One aspartate stood out on the helical face of our target, a chemotaxis protein, because neighbouring aromatic residues of the starting antibody Fv converged on it.

The target sequence: MNAQRRNLIKAVLADLADLRGRVETIQSEEQDAFDNMPESLQATERGQANEAASEALDEALSAFDEIGSSLNEAMA

The starting design: VH: EVKLVESGGGLVKPGGSLKLSCAASGFTFSHFYMSWVRQSPEKRLEWVAEVSYFGKSKYYPDTVTGRFTISRDNAKNILYLEMSSLRSEDTAMYYCTRKLKGPGAYPGFAYWGQGTLVTVSA VL: DILLTQSPASLSASVGETVTITCRASENVLNFLAWYQQKQGKSPQLLVYNADNLAEGVPSRFSGSGSDTQFSLKINTLQPEDFGTYYCQHNFFLSVTFGGGTKLEIK

The predicted pose of the binder on its target:
């Protein structure tokens, strides 16, 4: 790994951190939408879809973390 | 007011097990990654576990992998740390922590409980 | 793994002085560095995140600076309540490391 490629990876990691933050904001809004539903609506198909979407976004955030960890290892 | 209260610490012999709990209040628990950080008698800080929003992803350093298990109960707002095969070097104050939520992948640990003491001694 | 080396390990200063504590990372950590204050008998408290952002409620006499491998925490016009131990910490995509600490004592 040379200095130029290390700098390119650093730039990618900065962008990755920004994108992760944007996805995390969406996840928070989805979870807020679910939490603001009456309990009776939370149990419906619509409420379950909101919760499933929040869970899928959580999985995406975990994938960002794994990509970041691999790029960090490549720079070592 | 964010509040984190740890419990379950105590004295154990090497090879023993403990389960720590952290009761969380003052925020929507399921909206945050939760972590455990420990502080040795020598005052060294070490992150030891992190769990994602719904408990599906769990992360550990090599020092505790295979021996510690983090979990969460979002219905009860409780974070757990199960510790097994305890060693003398696991002696520490164990803190429940929550990170800042915002731009950047990993801002600092903004909220800490008062800790629960684990002592591993023969 | 990334090592964080703090210097000095301990420091004595008088109220009203300005002090600077440093943290060196063994590898580039961009701006993903935080600073904590721990008073005796208390849990750590976040002072600075992402190298130079003050946490909520932290007095403006604290400031963080630096990037990549060299970071500093500056405390202007030291107050009696500033004595304790200061830690830097790196959190970078599942890599989490704390520095060894700098003990700040009253002269």
């Amino acid at each position: 790994m040379n200095a130029q490629r290390r700098n390119l990876i650093k730039a990618v990691l900065a962008d990755l951190a920004d994108l992760r933050g944007r996805v995390e904001t969406i996840q928070s809004e989805e979870q807020d939408a679910f939490d603001n539903m009456p309990e009776s609506l939370q149990a419906t198909e619509r409420g379950q879809a909101n919760e499933a979407a929040s869970e899928a976004l959580d999985e995406a955030l975990s994938a960002f973390d794994e990509i970041g960890s691999s790029l960090n290892e490549a720079m070592a | 007011e964010v509040k984190l209260v740890e419990s379950g610490g105590g004295l154990v012999k090497p090879g023993g097990s403990l389960k720590l709990s952290c009761a969380a209040s003052g925020f929507t628990f399921s909206h945050f990654y939760m972590s455990w950080v420990r502080q040795s008698p020598e005052k060294r800080l070490e992150w030891v576990a992190e769990v994602s929003y719904f408990g599906k992803s769990k992360y550990y350093p090599d020092t505790v992998t295979g021996r510690f298990t983090i979990s969460r109960d979002n219905a009860k707002n409780i974070l757990y740390l199960e510790m097994s095969s305890l060693r003398s070097e696991d002696t520490a104050m164990y803190y429940c922590t929550r990170k800042l939520k915002g731009p950047g992948a990993y801002p600092g640990f903004a909220y800490w409980g008062q800790g629960t003491l684990v002592t591993v001694s023969a | 793994d990334i090592l964080l080396t703090q210097s000095p390990a301990s420091l004595s200063a008088s109220v009203g002085e300005t002090v600077t504590i440093t943290c060196r990372a063994s590898e580039n950590v961009l701006n993903f560095l935080a600073w904590y204050q721990q008073k005796q008998g208390k849990s750590p408290q976040l002072l600075v995140y992402n190298a130079d952002n003050l946490a909520e409620g932290v007095p403006s006499r604290f400031s963080g600076s630096g990037s990549d491998t060299q970071f500093s925490l500056k405390i202007n016009t030291l107050q009696p309540e500033d004595f304790g131990t200061y830690y830097c910490q790196h959190n970078f995509f599942l890599s989490v490391t704390f520095g060894g600490g700098t003990k700040l004592e009253i002269k």

That aspartate was Asp58. I'll number sequentially along each chain and label antibody residues heavy-chain or light-chain, so unlabelled residues are the target's. All structures and effects on binding came from computation, and none was measured.

## Mutant 1

We began with heavy-chain Y53P/K101P/G104T. The tyrosine had hydrogen-bonded to Glu24 and Asp58 and lain against Gln27 and Leu61, the lysine had bonded to Ser28, and the glycine had grazed Ala17. Computed binding hardly moved. Heavy-chain Pro53 still touched Asp58, but the hydrogen bonds vanished, so perhaps they had been worth little.

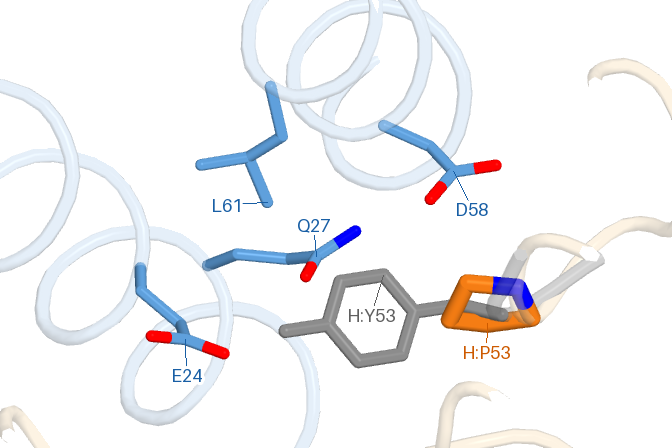
Heavy-chain Y53P beside Glu24, Gln27, Asp58 and Leu61, with the old side chain gray, the new one orange and target residues blue. Each close-up shows one of several predicted models, with close polar atoms joined by dashes; only those that persist from model to model count as bonds in the text.

## Mutant 2

Light-chain N28S/F93N replaced an asparagine resting on Lys10 and a phenylalanine covering Leu13, Leu16, Ala17 and Gly68. The mutant ranked worse. Its placement was uncertain, but a small amide probably suited that nonpolar patch poorly.

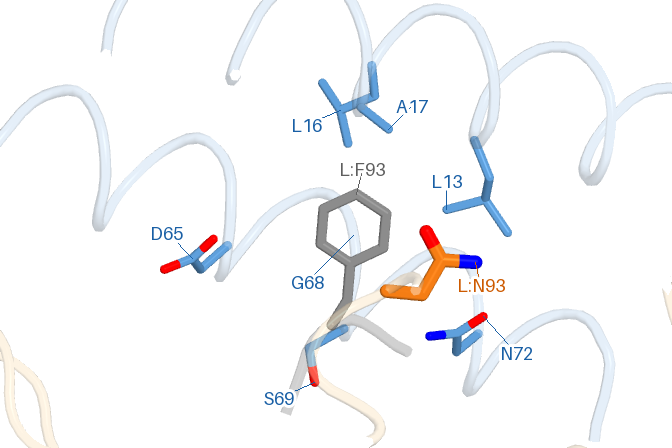
Light-chain F93N near Leu13, Leu16, Ala17 and Gly68.

## Mutant 3

Heavy-chain H31L changed a histidine that touched Gln31 and hydrogen-bonded to Asp35. The modelled interaction got weaker. No reliable structure emerged, though leucine's inability to make that bond was a likely cause.

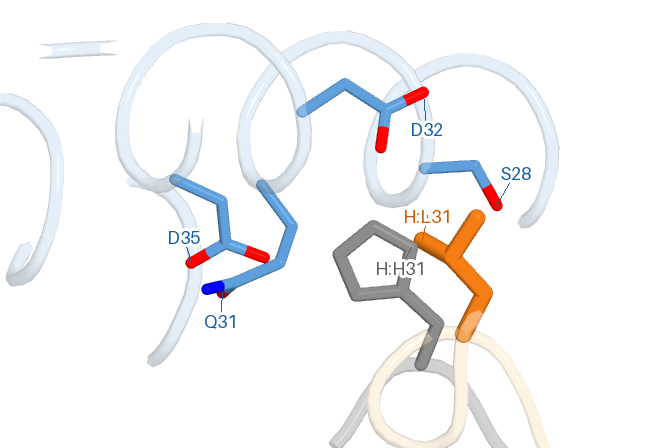
Heavy-chain H31L near Gln31, Asp32 and Asp35.

## Mutant 4

Next came light-chain L30E/F93W, at a leucine brushing Lys10 and Ala14 and the phenylalanine on the nonpolar patch. Computed binding went down. The geometry was unresolved, and either the added charge or the larger ring could have been responsible.

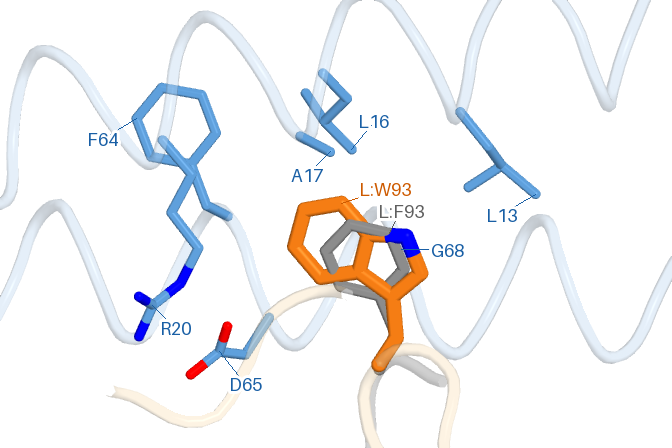
Light-chain F93W near Leu13, Leu16, Ala17 and Phe64.

## Mutant 5

Heavy-chain F54G/K101F came with light-chain F32Y. The heavy-chain phenylalanine had lain across Ser54, Glu55 and Asp58, the lysine had bonded to Ser28, and the light-chain ring had touched Ala17. This mutant ranked far worse. It could not be placed reliably; losing the heavy-chain ring was one plausible cause.

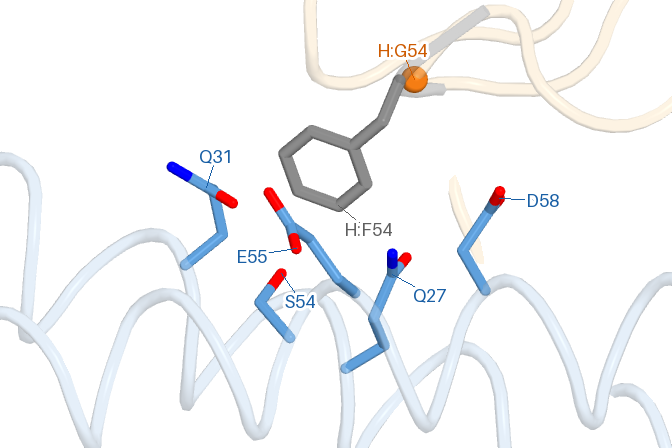
Heavy-chain F54G near Ser54, Glu55 and Asp58.

## Mutant 6

What about heavy-chain K56N, at a lysine salt-bridged to Glu59? Computed binding stayed about level. The asparagine found no lasting partner, suggesting the bridge had added little. The starting design remained the current lead.

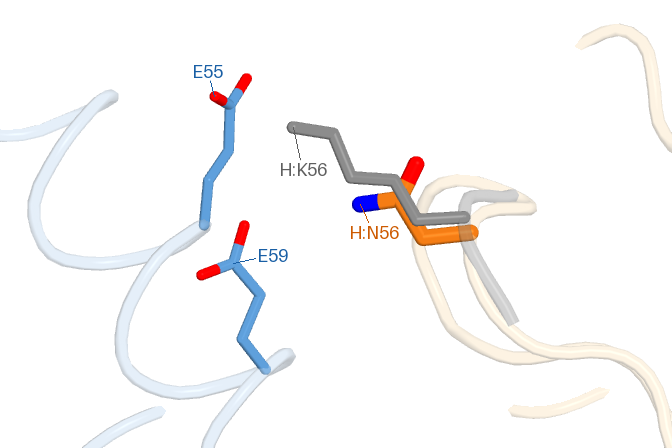
Heavy-chain K56N beside Glu55 and Glu59.

## Mutant 7

Heavy-chain A105L and light-chain F93M altered an alanine skimming Ala17 and Arg20 and, again, the ring on the nonpolar patch. The result was expected to be a weaker binder. Its contacts were uncertain, but flexible methionine may have been a poor stand-in for a flat ring.

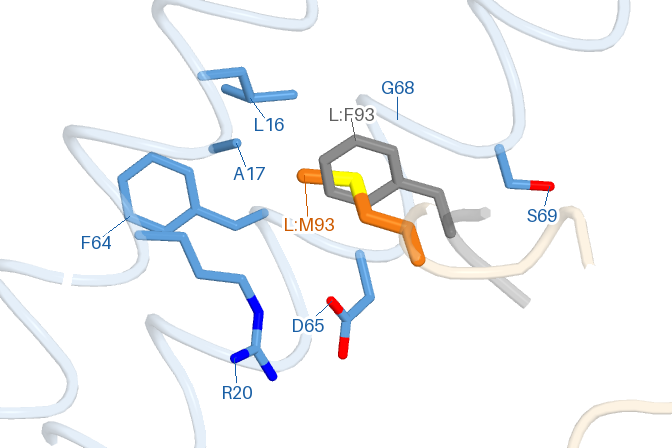
Light-chain F93M near Leu16, Ala17 and Gly68.

## Mutant 8

Light-chain L30I/F92Y/F93S changed the leucine near Lys10 and Ala14, the phenylalanine against Leu13 and Asn72, and its neighbour on the nonpolar patch. The modelled interaction weakened. Without a dependable structure, I could only suspect that serine left the patch uncovered.

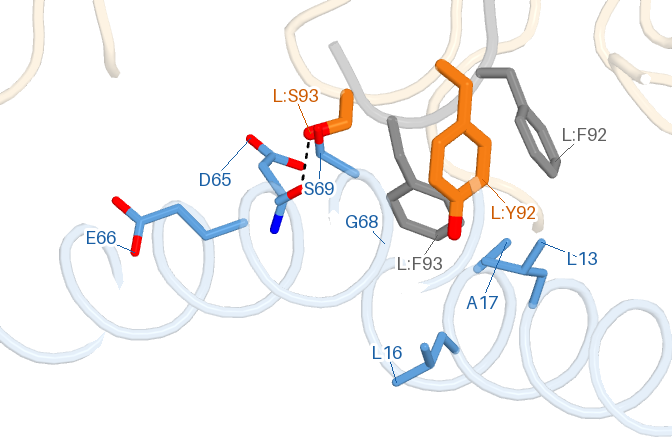
Light-chain F92Y/F93S near Leu13, Leu16, Ala17 and Gly68.

## Mutant 9

Heavy-chain S52H/F54K replaced a serine just reaching Asp58 and Ser62 and the ring over Ser54, Glu55 and Asp58. It ranked worse. The arrangement was unclear, but positive charge may not have made up for the ring's packing, even among acids.

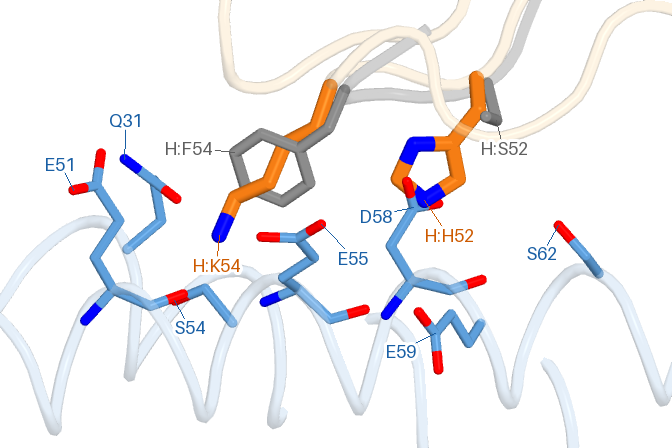
Heavy-chain S52H/F54K, overlaid on the current lead's pose, near Ser54, Glu55, Asp58 and Ser62.

## Mutant 10

Heavy-chain Y53R/G102E changed the tyrosine spanning Glu24 and Asp58 and a glycine grazing Gly21 and Glu24. Computed binding rose sharply, and this became the current lead.

Heavy-chain Arg53 formed salt bridges with both acids, while the new glutamate held no consistent contact. Elsewhere, heavy-chain Ser30 bonded to Gln31 and heavy-chain Tyr59 to Glu66, though light-chain Phe32 left Ala17. A long cation between acids seemed the likeliest explanation, but neither substitution was tested alone.

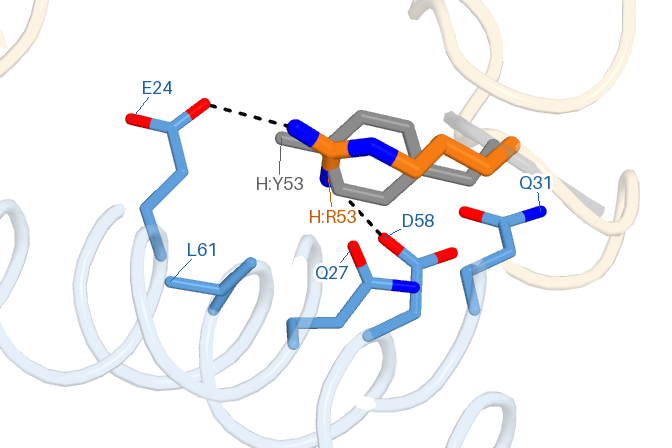
Heavy-chain Y53R near Glu24, Gln27 and Asp58.

## Mutant 11

Heavy-chain Y33N replaced a tyrosine then hydrogen-bonded to Ser62. The modelled interaction got stronger, and the substitution joined the current lead. The asparagine merely brushed Asp58, so the contacts did not explain the gain.

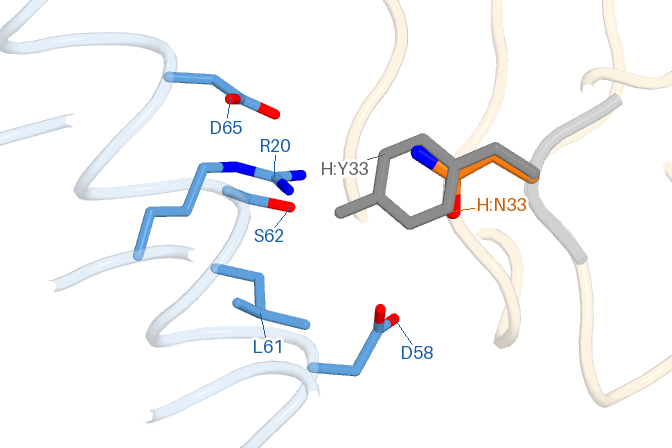
Heavy-chain Y33N near Asp58, Leu61 and Ser62.

## Mutant 12

Heavy-chain H31Q revisited the histidine touching Gln31 and bonded to Asp35. It ranked about the same and was not kept. The new glutamine bonded to Asp32 and Asp35, although heavy-chain Ser30 lost its backbone bond. Taken with the earlier leucine, this suggested the position needed hydrogen bonding.

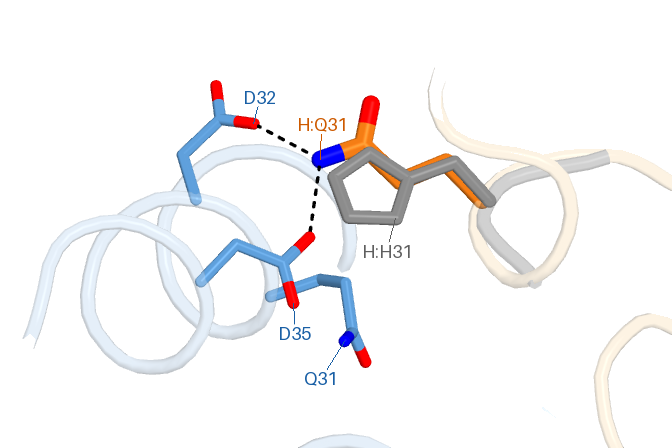
Heavy-chain H31Q beside the target's Gln31, Asp32 and Asp35.

## Mutant 13

Heavy-chain N33Y/G104S swapped the asparagine near Asp58 back and altered a glycine skimming Gly21 and Glu24. Computed binding fell. The tyrosine regained Ser62 and the serine grazed Glu24, but heavy-chain Lys101 lost Ser28. That fitted a preference for asparagine over tyrosine, without clearing the serine.

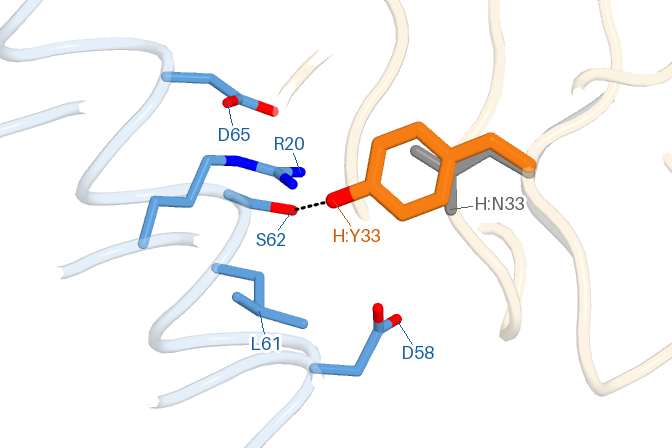
Heavy-chain N33Y near Asp58, Leu61 and Ser62.

## Mutant 14

Heavy-chain Y106N accompanied light-chain F93W/S95Y. The tyrosine had lightly touched Ala17, Arg20 and Asp65, the phenylalanine had covered the nonpolar patch, and the serine had grazed Asn72. This was expected to be a weaker binder. Tryptophan kept the patch and reached Arg20, the asparagine fell out of contact, and light-chain Phe92 lost a backbone bond to Asn72. Extra bulk may have shifted the light-chain loop.

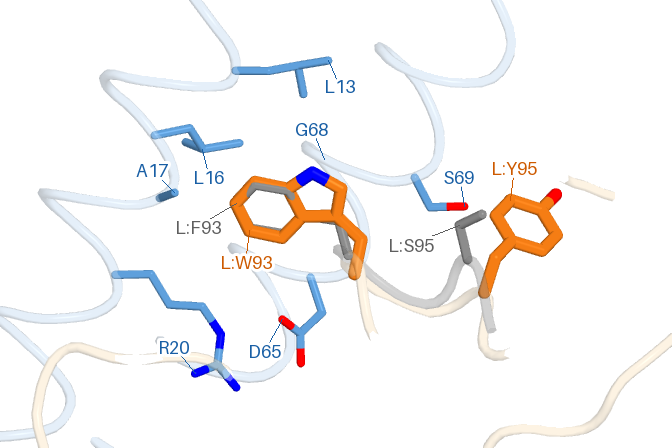
Light-chain F93W/S95Y near Leu13, Leu16, Arg20 and Ser69.

## Mutant 15

Heavy-chain Y106G/G108P changed that same tyrosine and a glycine with no regular target contact. The modelled interaction was essentially unchanged, and the current lead stayed. Neither new residue engaged the target, but heavy-chain Gly104 gained backbone bonds to Arg20 and Glu24, perhaps offsetting a lost bond to Ser28.

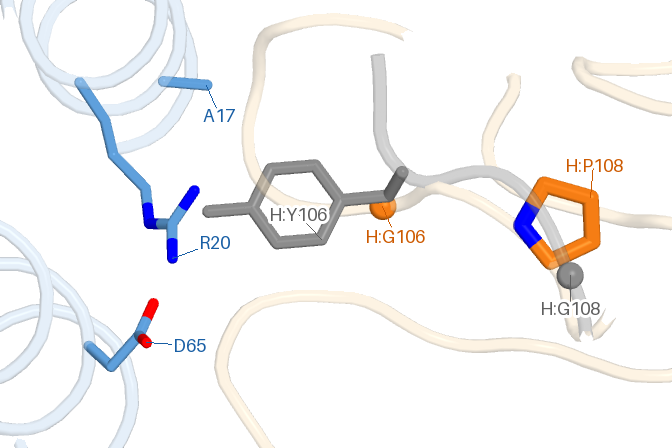
Heavy-chain Y106G/G108P with Ala17, Arg20 and Asp65.

## Mutant 16

Heavy-chain S52Y/G104S/P107G replaced the serine near Asp58 and Ser62, the glycine near Gly21 and Glu24, and a proline without a steady partner. It ranked better and became the current lead.

Heavy-chain Tyr52 lay against Asp58, Leu61 and Ser62 and hydrogen-bonded to Asp65; the other new residues made no lasting contact. Heavy-chain Arg53 traded its Asp58 salt bridge for bonds to Ser28 and Gln31, and heavy-chain Glu50 no longer sat near the like-charged Asp65. The ring probably filled spare space, though altered loop flexibility could also have helped.

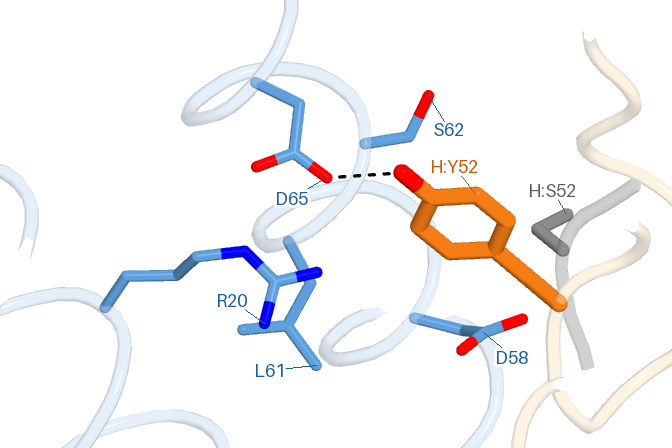
Heavy-chain S52Y near Asp58, Leu61, Ser62 and Asp65.

## Mutant 17

Heavy-chain N33Y/Y52K and light-chain N91E changed the asparagine grazing Arg20 and Asp58, the tyrosine bonded to Asp65, and an asparagine without stable target contact. Computed binding dropped steeply. Heavy-chain Lys52 bridged to Asp65 but sat near the positive Arg20, to which the restored tyrosine bonded, and heavy-chain Glu50 again approached Asp65. Repulsion and lost packing likely outweighed the new bonds.

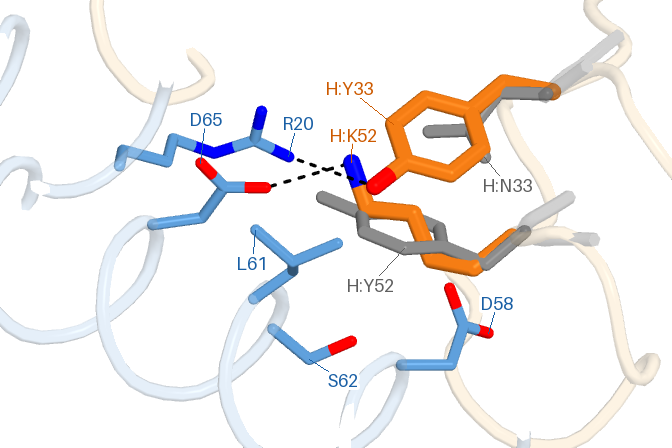
Heavy-chain N33Y/Y52K near Arg20, Leu61 and Asp65.

## Mutant 18

Heavy-chain Y52D/Y106R replaced the tyrosine over Leu61 and another that by now rested on Ala17 and bonded to Arg20 and Asp65. The modelled interaction got much weaker. No trustworthy structure resulted, but the aspartate may have faced Asp65 and the arginine Arg20, each against its own charge.

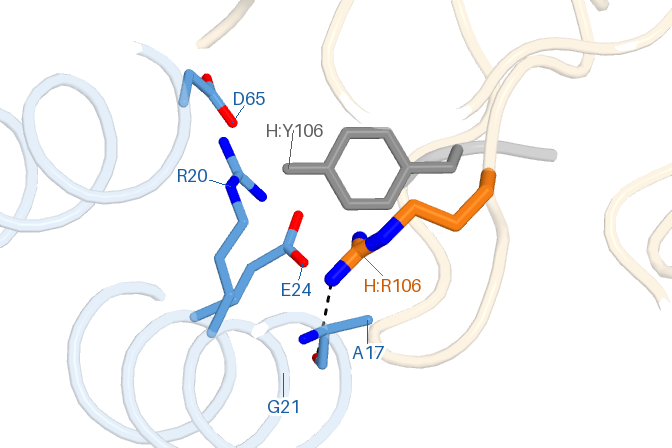
Heavy-chain Y106R near Ala17, Arg20, Glu24 and Asp65.

## What the predictions favored

Mutant 16 finished best, ranking far better than the start with a confidently predicted interface. It carried heavy-chain Y33N/S52Y/Y53R/G102E/G104S/P107G and an unchanged light chain.

Its sequence: VH: EVKLVESGGGLVKPGGSLKLSCAASGFTFSHFNMSWVRQSPEKRLEWVAEVYRFGKSKYYPDTVTGRFTISRDNAKNILYLEMSSLRSEDTAMYYCTRKLKEPSAYGGFAYWGQGTLVTVSA VL: DILLTQSPASLSASVGETVTITCRASENVLNFLAWYQQKQGKSPQLLVYNADNLAEGVPSRFSGSGSDTQFSLKINTLQPEDFGTYYCQHNFFLSVTFGGGTKLEIK

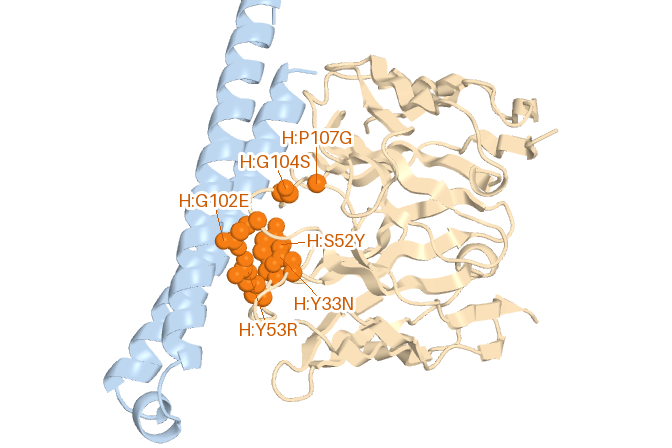
The final complex, with the target pale blue, the binder pale orange and side chains differing from the start as orange spheres.

So what did this target want? On its acidic face, the predictions favored a long cation, heavy-chain Arg53, reaching Glu24. Rings flanked it: heavy-chain Tyr52 over Leu61 and bonded to Asp65, and heavy-chain Phe54 over Ser54, Glu55 and Asp58. They also favored a hydrogen-bonding side chain at heavy-chain position 31, facing Asp35, and asparagine over tyrosine at heavy-chain position 33. On the nonpolar patch they favored light-chain Phe93, since every mutant replacing it ranked worse, though always alongside other substitutions.

The predictions argued against removing those rings, putting leucine opposite Asp35, or placing either charge at heavy-chain position 52, where Arg20 and Asp65 both lay close by.